Engineer: What surface of the target does this binder cover?

Analyst: The target is a lipoprotein, and the binder, a nanobody, lies across a face of beta strands and adjoining loops. Aromatic and aliphatic side chains mix there with charged ones. Every structure and binding effect discussed here is computed, and none is an experimental measurement.

Engineer: The target sequence is: MSTLTIEGWCKTSPDARSTPIEDIHFYLSGTDHRRLEQAEEELQRTHEKERWVDVDMSTLELQMPEGYGPLTDCQLRVYLGRDERGQFHLVGHRASDGSLIYSNAVLIDQLI

The starting nanobody, numbered sequentially along its chain, is: EVQLVESGGGLVQAGGSLRLSCVASGISLNTIANAWYRQPPGNERDWVATIVFSWANEADSVKGRFTVSRDNAKNTLYLQMNSLEPEDTATYYCWDPVRDIWGQGTLVTVSS

Structure prediction before any mutation:
Amino acid sequence: MSTLTIEGWCKTSPDARSTPIEDIHFYLSGTDHRRLEQAEEELQRTHEKERWVDVDMSTLELQMPEGYGPLTDCQLRVYLGRDERGQFHLVGHRASDGSLIYSNAVLIDQLI
Amino acid sequence: EVQLVESGGGLVQAGGSLRLSCVASGISLNTIANAWYRQPPGNERDWVATIVFSWANEADSVKGRFTVSRDNAKNTLYLQMNSLEPEDTATYYCWDPVRDIWGQGTLVTVSS
């Protein structure tokens, strides 16, 4: 199992300013971690421009900073871009109001 | 300073189609995320669609009828609106959530 800390941006209201989030802690299951590694390998092998990996919300441990609500009603996905080899972005979206969470690029080698 | 300018609004009969455009000027369109919101007359601003990287999401009320897309080479965000209904009458706004910048809006009026 792996734990990582990422810094990113969160937008919790369409009328609020974008607010950087400096400490998003989330804990990937071993299964999700393996899926991420497999997706990176496939991206390199197949010459695709990008891949998305859905995060299993039922096994995810996520700690948001004080003042942010839980993400149980969000869909979370990991974005892997060919132009950003060895890196990923965490992306979250709440369909009920369009709220968006996105992280800066994170090095895959920094997974614990 | 980044400015977002919407165009393509107008009067259209129910069942018709329109394609809205949002052009960024003074800087490149954000390549991470963009969104469309709308404000019906006398009502609050409602989320319509979001695109983050290649992941497009549309509100349930417009899903299957509206499609958001982005052309980074043309510095333009699009909203394709099909099967328009009178309830779609609103001012449509383009939003850059990363920079927290809104356009001035383009009016869409759908007549029965």

Does Ser54Tyr+Val98Met sacrifice binding strength?

Analyst: Yes, a great deal of predicted strength is lost. The binder's Ser54, in CDR2, hydrogen-bonds to target Glu50 and Trp52, while its Val98, in CDR3, rests against target Tyr102. The variant has no reliable pose, so its contacts are unknown. Tyrosine may be too bulky for the serine's place, but either substitution could be responsible. The starting design stays.

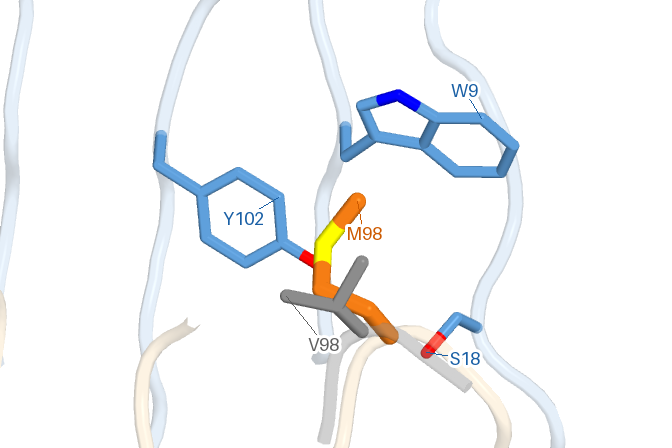
Val98Met laid onto the earlier pose, with the old side chain gray, the new one orange, and target Trp9, Ser18 and Tyr102 blue. Throughout, dashed lines are the polar contacts of just the one model drawn; the text follows the consensus of the predictions, so the two can differ.

Engineer: Is the Ser54Trp+Asn57His variant going to bind the target worse?

Analyst: Yes, far worse in the prediction, and it cannot be placed with confidence. Both positions are in CDR2, where Asn57 originally touches target His93. Trading the small hydroxyl of Ser54 for a large ring is a plausible cause, though the histidine's share is unknown.

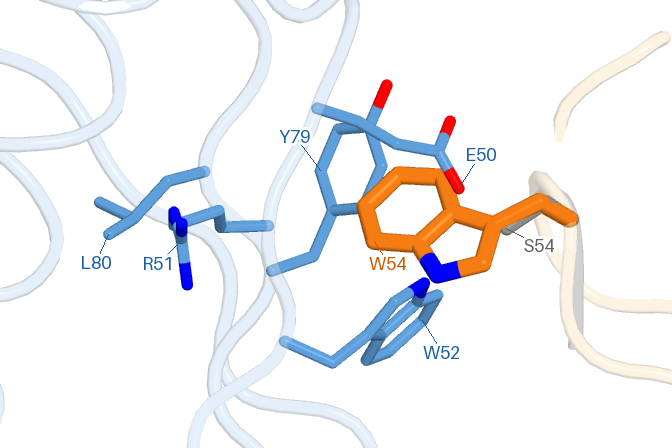
Ser54Trp laid onto the earlier pose, near target Glu50, Trp52 and Tyr79.

Engineer: Should Thr50Ser+Trp55Asp be avoided?

Analyst: Yes, predicted binding drops sharply, and no dependable pose emerges. In the starting CDR2, Thr50 touches target His93, and Trp55 spreads over target Trp52, Gln75, Arg77, Val91 and His93. Aspartate might seem a good partner for that arginine, but it offers little of the indole's broad surface. That loss probably matters, although threonine's methyl group disappears too.

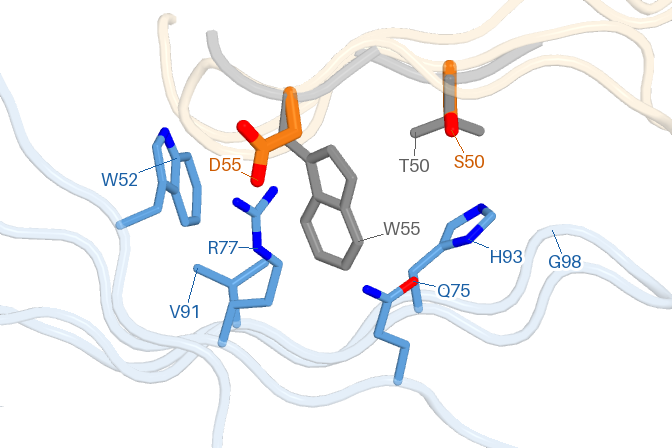
Thr50Ser+Trp55Asp laid onto the earlier pose, near target Trp52, Arg77, Val91 and His93.

Engineer: What does Asn57Leu+Asp100Glu do to complex formation?

Analyst: It is predicted to leave complex formation about the same. The binder's Leu57 touches target His93 as asparagine does. In CDR3, Asp100 has a salt bridge to target Lys11 and lies against target Arg17. The longer glutamate keeps the Arg17 contact but exchanges the bridge for hydrogen bonds to target Ser18, possibly an even trade. Neither substitution is carried forward.

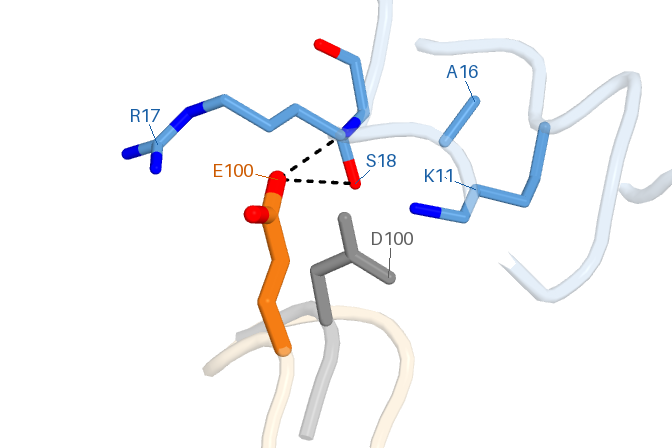
Asp100Glu with target Lys11, Arg17 and Ser18.

Engineer: Does Phe53Tyr cost any binding strength?

Analyst: No, predicted strength improves. In CDR2, Phe53 sits among target Trp52, Tyr79, His89 and Val91. Tyrosine keeps the first two partners and leaves the others for target Tyr102, which it touches and hydrogen-bonds to. The likely benefit is a polar anchor added to a ring that still fits its aromatic neighbours. The binder's Ser54 also gains a backbone hydrogen bond to target Glu50, and its Val98 meets target Trp9. This becomes the best design so far.

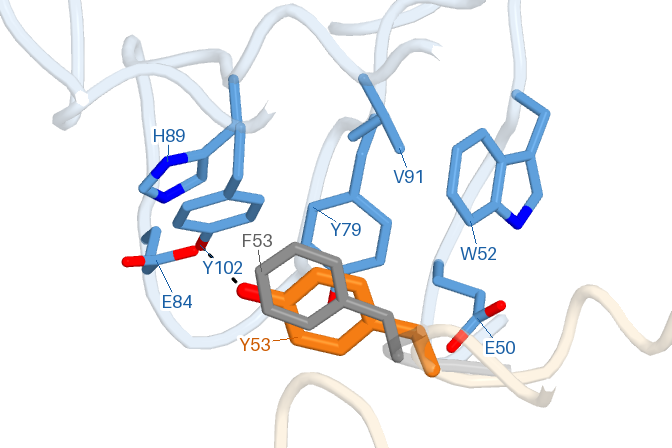
Phe53Tyr with target Trp52, Tyr79, His89, Val91 and Tyr102.

Engineer: Building on that, will Ile32Met+Ala33Asp bind worse?

Analyst: Yes, it is expected to bind much worse. In CDR1, Ile32 leans on target Tyr102, whereas methionine finds no lasting contact. Ala33 only grazes target Leu100, while aspartate contacts both Leu100 and Tyr102 and hydrogen-bonds to the latter. However, packing is lost between binder Tyr53 and target Tyr102, binder Thr50 and target His93, and binder Pro97 and target Leu100. A charge may be unwelcome beside that leucine, but the two substitutions cannot be separated.

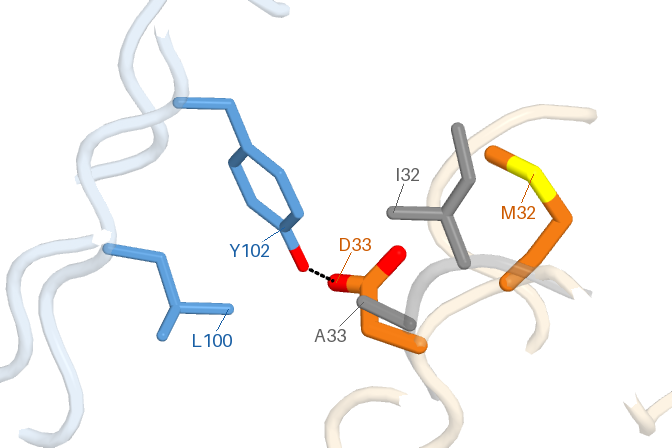
Ile32Met+Ala33Asp with target Leu100 and Tyr102.

Engineer: Should Val98Phe be avoided?

Analyst: Not necessarily; it is predicted to be neutral. Valine at this CDR3 position touches target Trp9, and phenylalanine reaches target Tyr102 as well. There seems to be room for a larger hydrophobic group, but the extra contact brings no clear benefit, so valine stays.

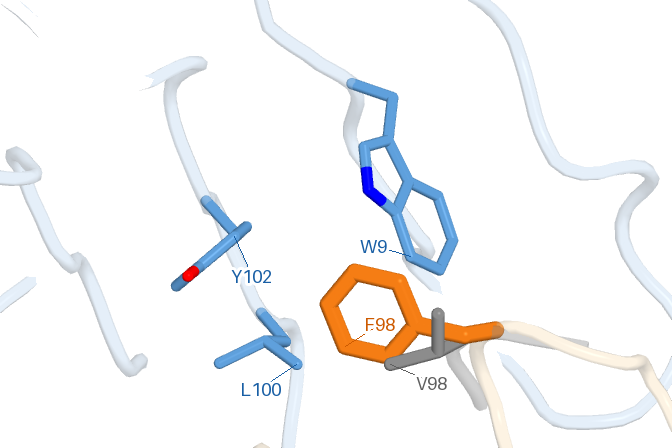
Val98Phe with target Trp9, Leu100 and Tyr102.

Engineer: Predict the effect of Ser28Asn on complex formation.

Analyst: Complex formation is expected to be essentially unaffected. Neither side chain at this CDR1 position makes a sustained contact with the target, which probably explains the tolerance. Serine is retained.

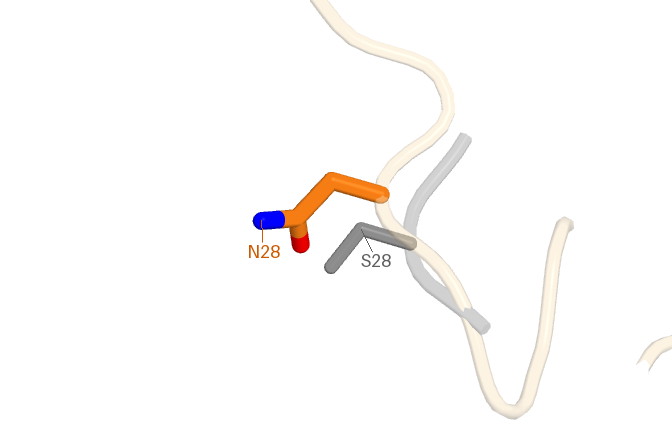
Ser28Asn, with no target residue close enough to be drawn.

Engineer: Does Thr50Tyr sacrifice binding strength?

Analyst: Yes, the computed loss is large. In the best design so far, this CDR2 threonine lies against target His93 and Leu100, and tyrosine has the same partners. The contacts therefore do not explain the result, though a large ring could be hard to accommodate there.

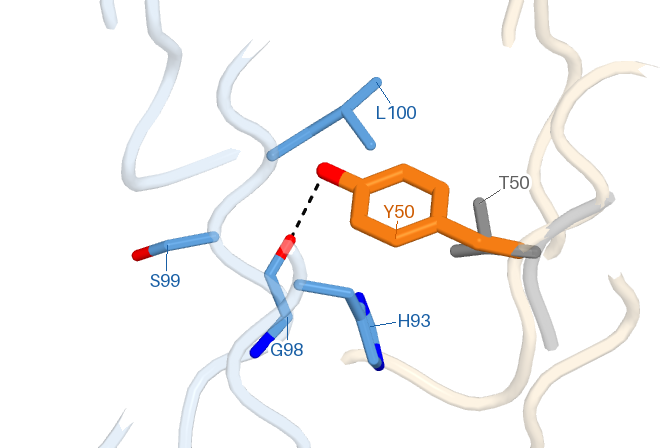
Thr50Tyr with target His93, Gly98 and Leu100.

Engineer: Is the Asn57Tyr variant going to bind worse?

Analyst: Yes, it is predicted to be worse, though less severely than Thr50Tyr. Both asparagine and tyrosine touch target His93 from CDR2, so no lost contact accounts for it. Leucine appears tolerated here alongside Asp100Glu, which suggests the trouble could be the ring's size or shape.

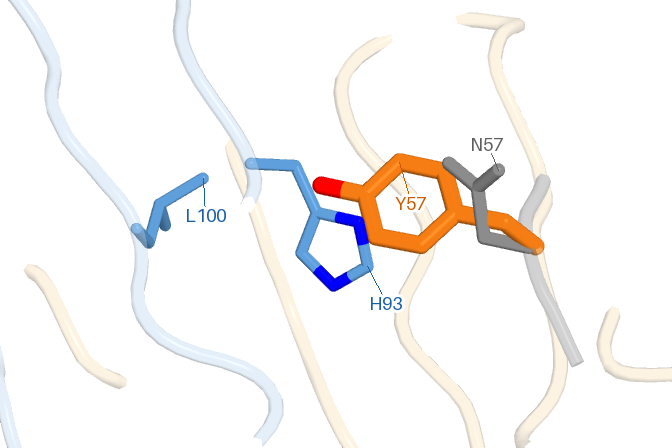
Asn57Tyr with target His93 and Leu100.

Engineer: Is Trp55Lys one to avoid?

Analyst: Yes, modelled binding falls steeply. Of the target residues beneath this CDR2 tryptophan, lysine keeps its packing only with Trp52, and it brings a positive charge close to target Arg77. The pose shifts, and the binder's Ser54 loses its hydrogen bond to target Trp52. Repulsion probably contributes, but the design containing aspartate here also fares badly, so the missing aromatic surface is the likelier common cause.

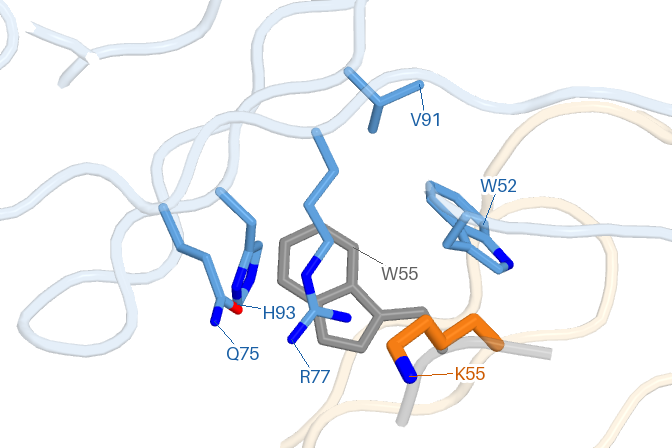
Trp55Lys with target Trp52, Gln75, Arg77, Val91 and His93.

Engineer: How does Tyr53Phe+Asn57Ser affect complex formation?

Analyst: Complex formation is predicted to be strongly disfavoured. The binder's Phe53 returns to target His89 and Val91 and gives up target Tyr102, hydrogen bond included. Its Ser57 hydrogen-bonds to target His93, where asparagine simply rests against it. Binder Ser54 also loses its backbone bond to target Glu50, and binder Pro97 parts from target Leu100. Undoing Phe53Tyr plausibly explains some of the drop, and the serine may add a cost of its own.

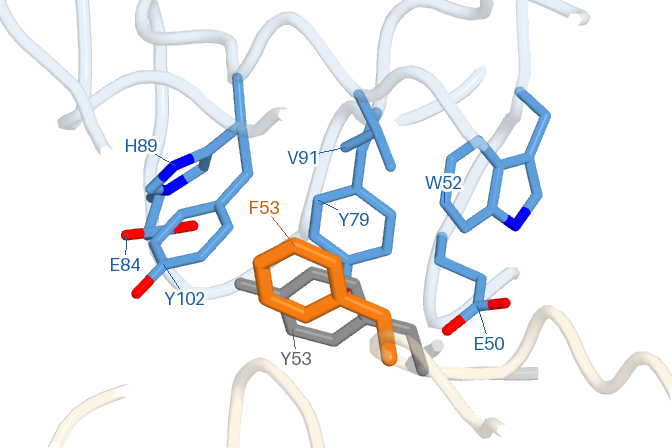
Tyr53Phe with target Trp52, Tyr79, His89, Val91 and Tyr102.

Engineer: Does Tyr53Met+Ser54Gln give up binding strength?

Analyst: Yes, predicted strength falls a long way, and the pose is too uncertain to read. The original CDR2 pair hydrogen-bonds to target Tyr102, Glu50 and Trp52. Methionine has neither ring nor hydroxyl, and glutamine holds its polar group farther out than serine does, so either could disrupt that network.

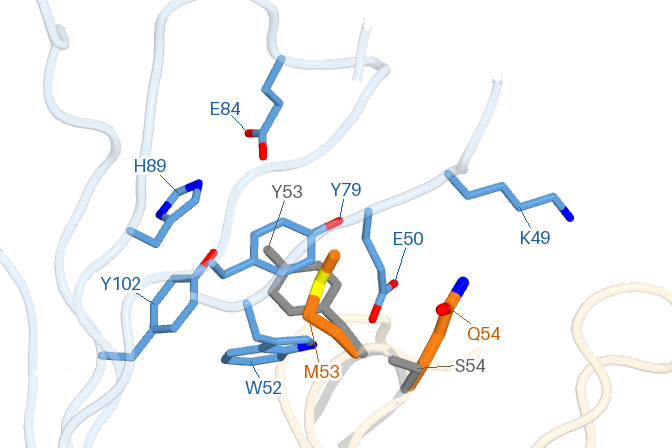
Tyr53Met+Ser54Gln laid onto the earlier pose, near target Glu50, Trp52, Tyr79 and Tyr102.

Engineer: Will the Val52Ser+Ser54Ala variant bind worse?

Analyst: Yes, it is computed to be far worse, with no trustworthy placement on the target. In CDR2, Val52 makes a hydrophobic contact with target Val91, for which serine is poorly suited. Alanine at binder position 54 stays small but lacks the hydroxyl for target Glu50 and Trp52. Either loss, or both, could explain the outcome.

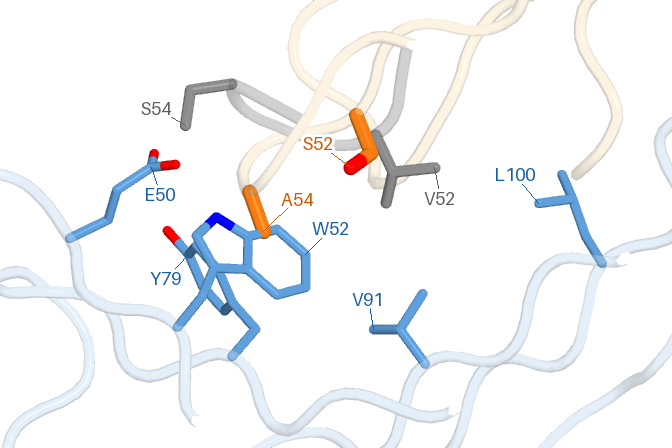
Val52Ser+Ser54Ala laid onto the earlier pose, near target Glu50, Trp52, Val91 and Leu100.

Engineer: Should Ser54Val, on its own, be avoided?

Analyst: Yes, predicted binding drops heavily, and this single substitution is enough to leave the pose unresolved. Valine is branched, and its side chain cannot hydrogen-bond to target Glu50 or Trp52. A need for both small size and a hydroxyl would fit every replacement of Ser54 tried.

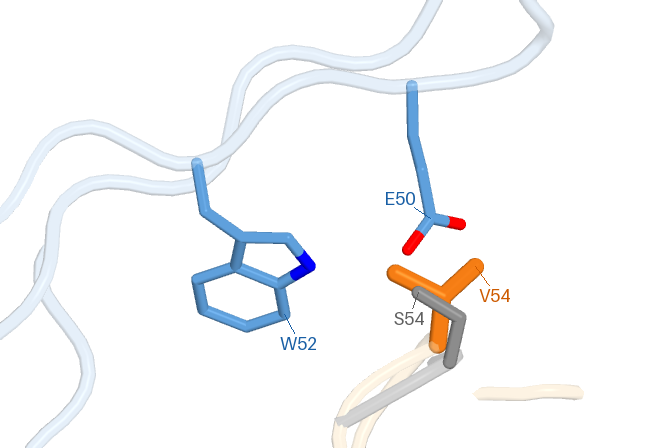
Ser54Val laid onto the earlier pose, near target Glu50 and Trp52.

Engineer: Predict the outcome of Leu29Ser+Pro97Tyr for complex formation.

Analyst: Complex formation is predicted to be favoured. Position 29, in CDR1, has no persistent target contact with either side chain. In CDR3, Pro97 touches target Leu100. Tyrosine keeps that contact, hydrogen-bonds to the backbone of target Gly98, and bonds through its own backbone to target Lys11. Replacing proline may free the loop while adding reach, which makes Pro97Tyr the likelier contributor, but no design isolates it. Both substitutions are kept.

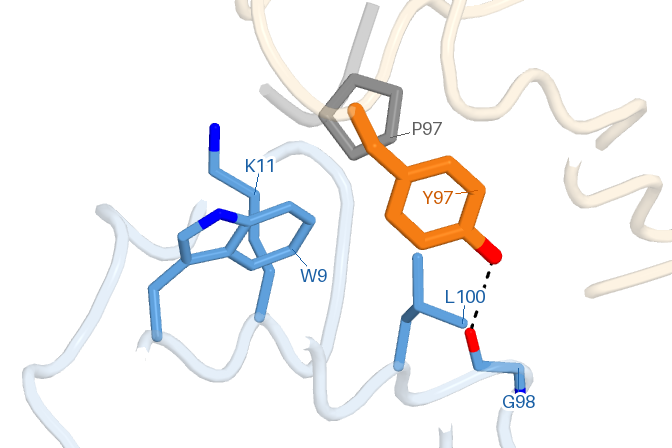
Pro97Tyr with target Trp9, Lys11, Gly98 and Leu100.

Engineer: Which design is best overall?

Analyst: Leu29Ser+Phe53Tyr+Pro97Tyr, which has a confidently modelled interface and is predicted to bind far better than the start. Its sequence is: EVQLVESGGGLVQAGGSLRLSCVASGISSNTIANAWYRQPPGNERDWVATIVYSWANEADSVKGRFTVSRDNAKNTLYLQMNSLEPEDTATYYCWDYVRDIWGQGTLVTVSS

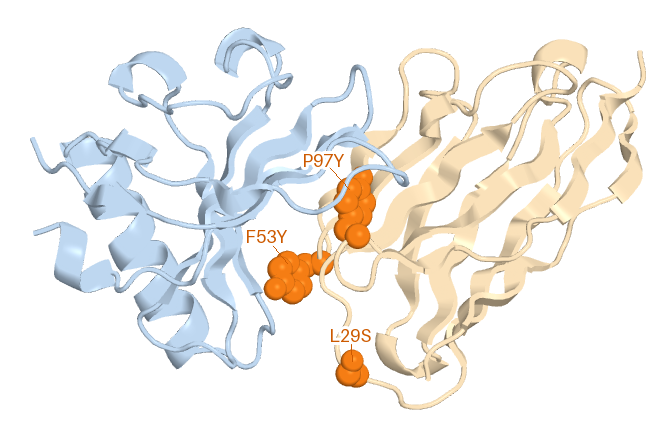
The whole final complex, with the target pale blue, the binder pale orange, and the side chains from Leu29Ser+Phe53Tyr+Pro97Tyr as orange spheres.

Engineer: So what does this target want from a binder?

Analyst: The predictions favour an interface centred on CDR2. Position 53 does best with tyrosine, whose ring meets target Trp52 and Tyr79 while its hydroxyl reaches target Tyr102. Position 54 favours serine's small hydroxyl beside target Glu50 and Trp52, and position 55 favours a broad tryptophan across the strands. Compact side chains at 50, 52 and 57 complete the patch over target Val91, His93 and Leu100.

Around it, the favoured design keeps Ile32 against target Tyr102 and uses Tyr97 for hydrogen bonds to target Lys11 and Gly98. Its framework Trp47 covers target His93 and the adjoining loop, while its Tyr37, Trp95 and Trp102 gather around target Pro14. Binder positions 28, 98 and 100 appear to allow some variation.

The predictions argue against replacing Ser54, putting a charge at 55, placing bulky rings at 50 or 57, and combining methionine at 32 with aspartate at 33. They favour new hydrogen bonds where the CDR2 network stays intact.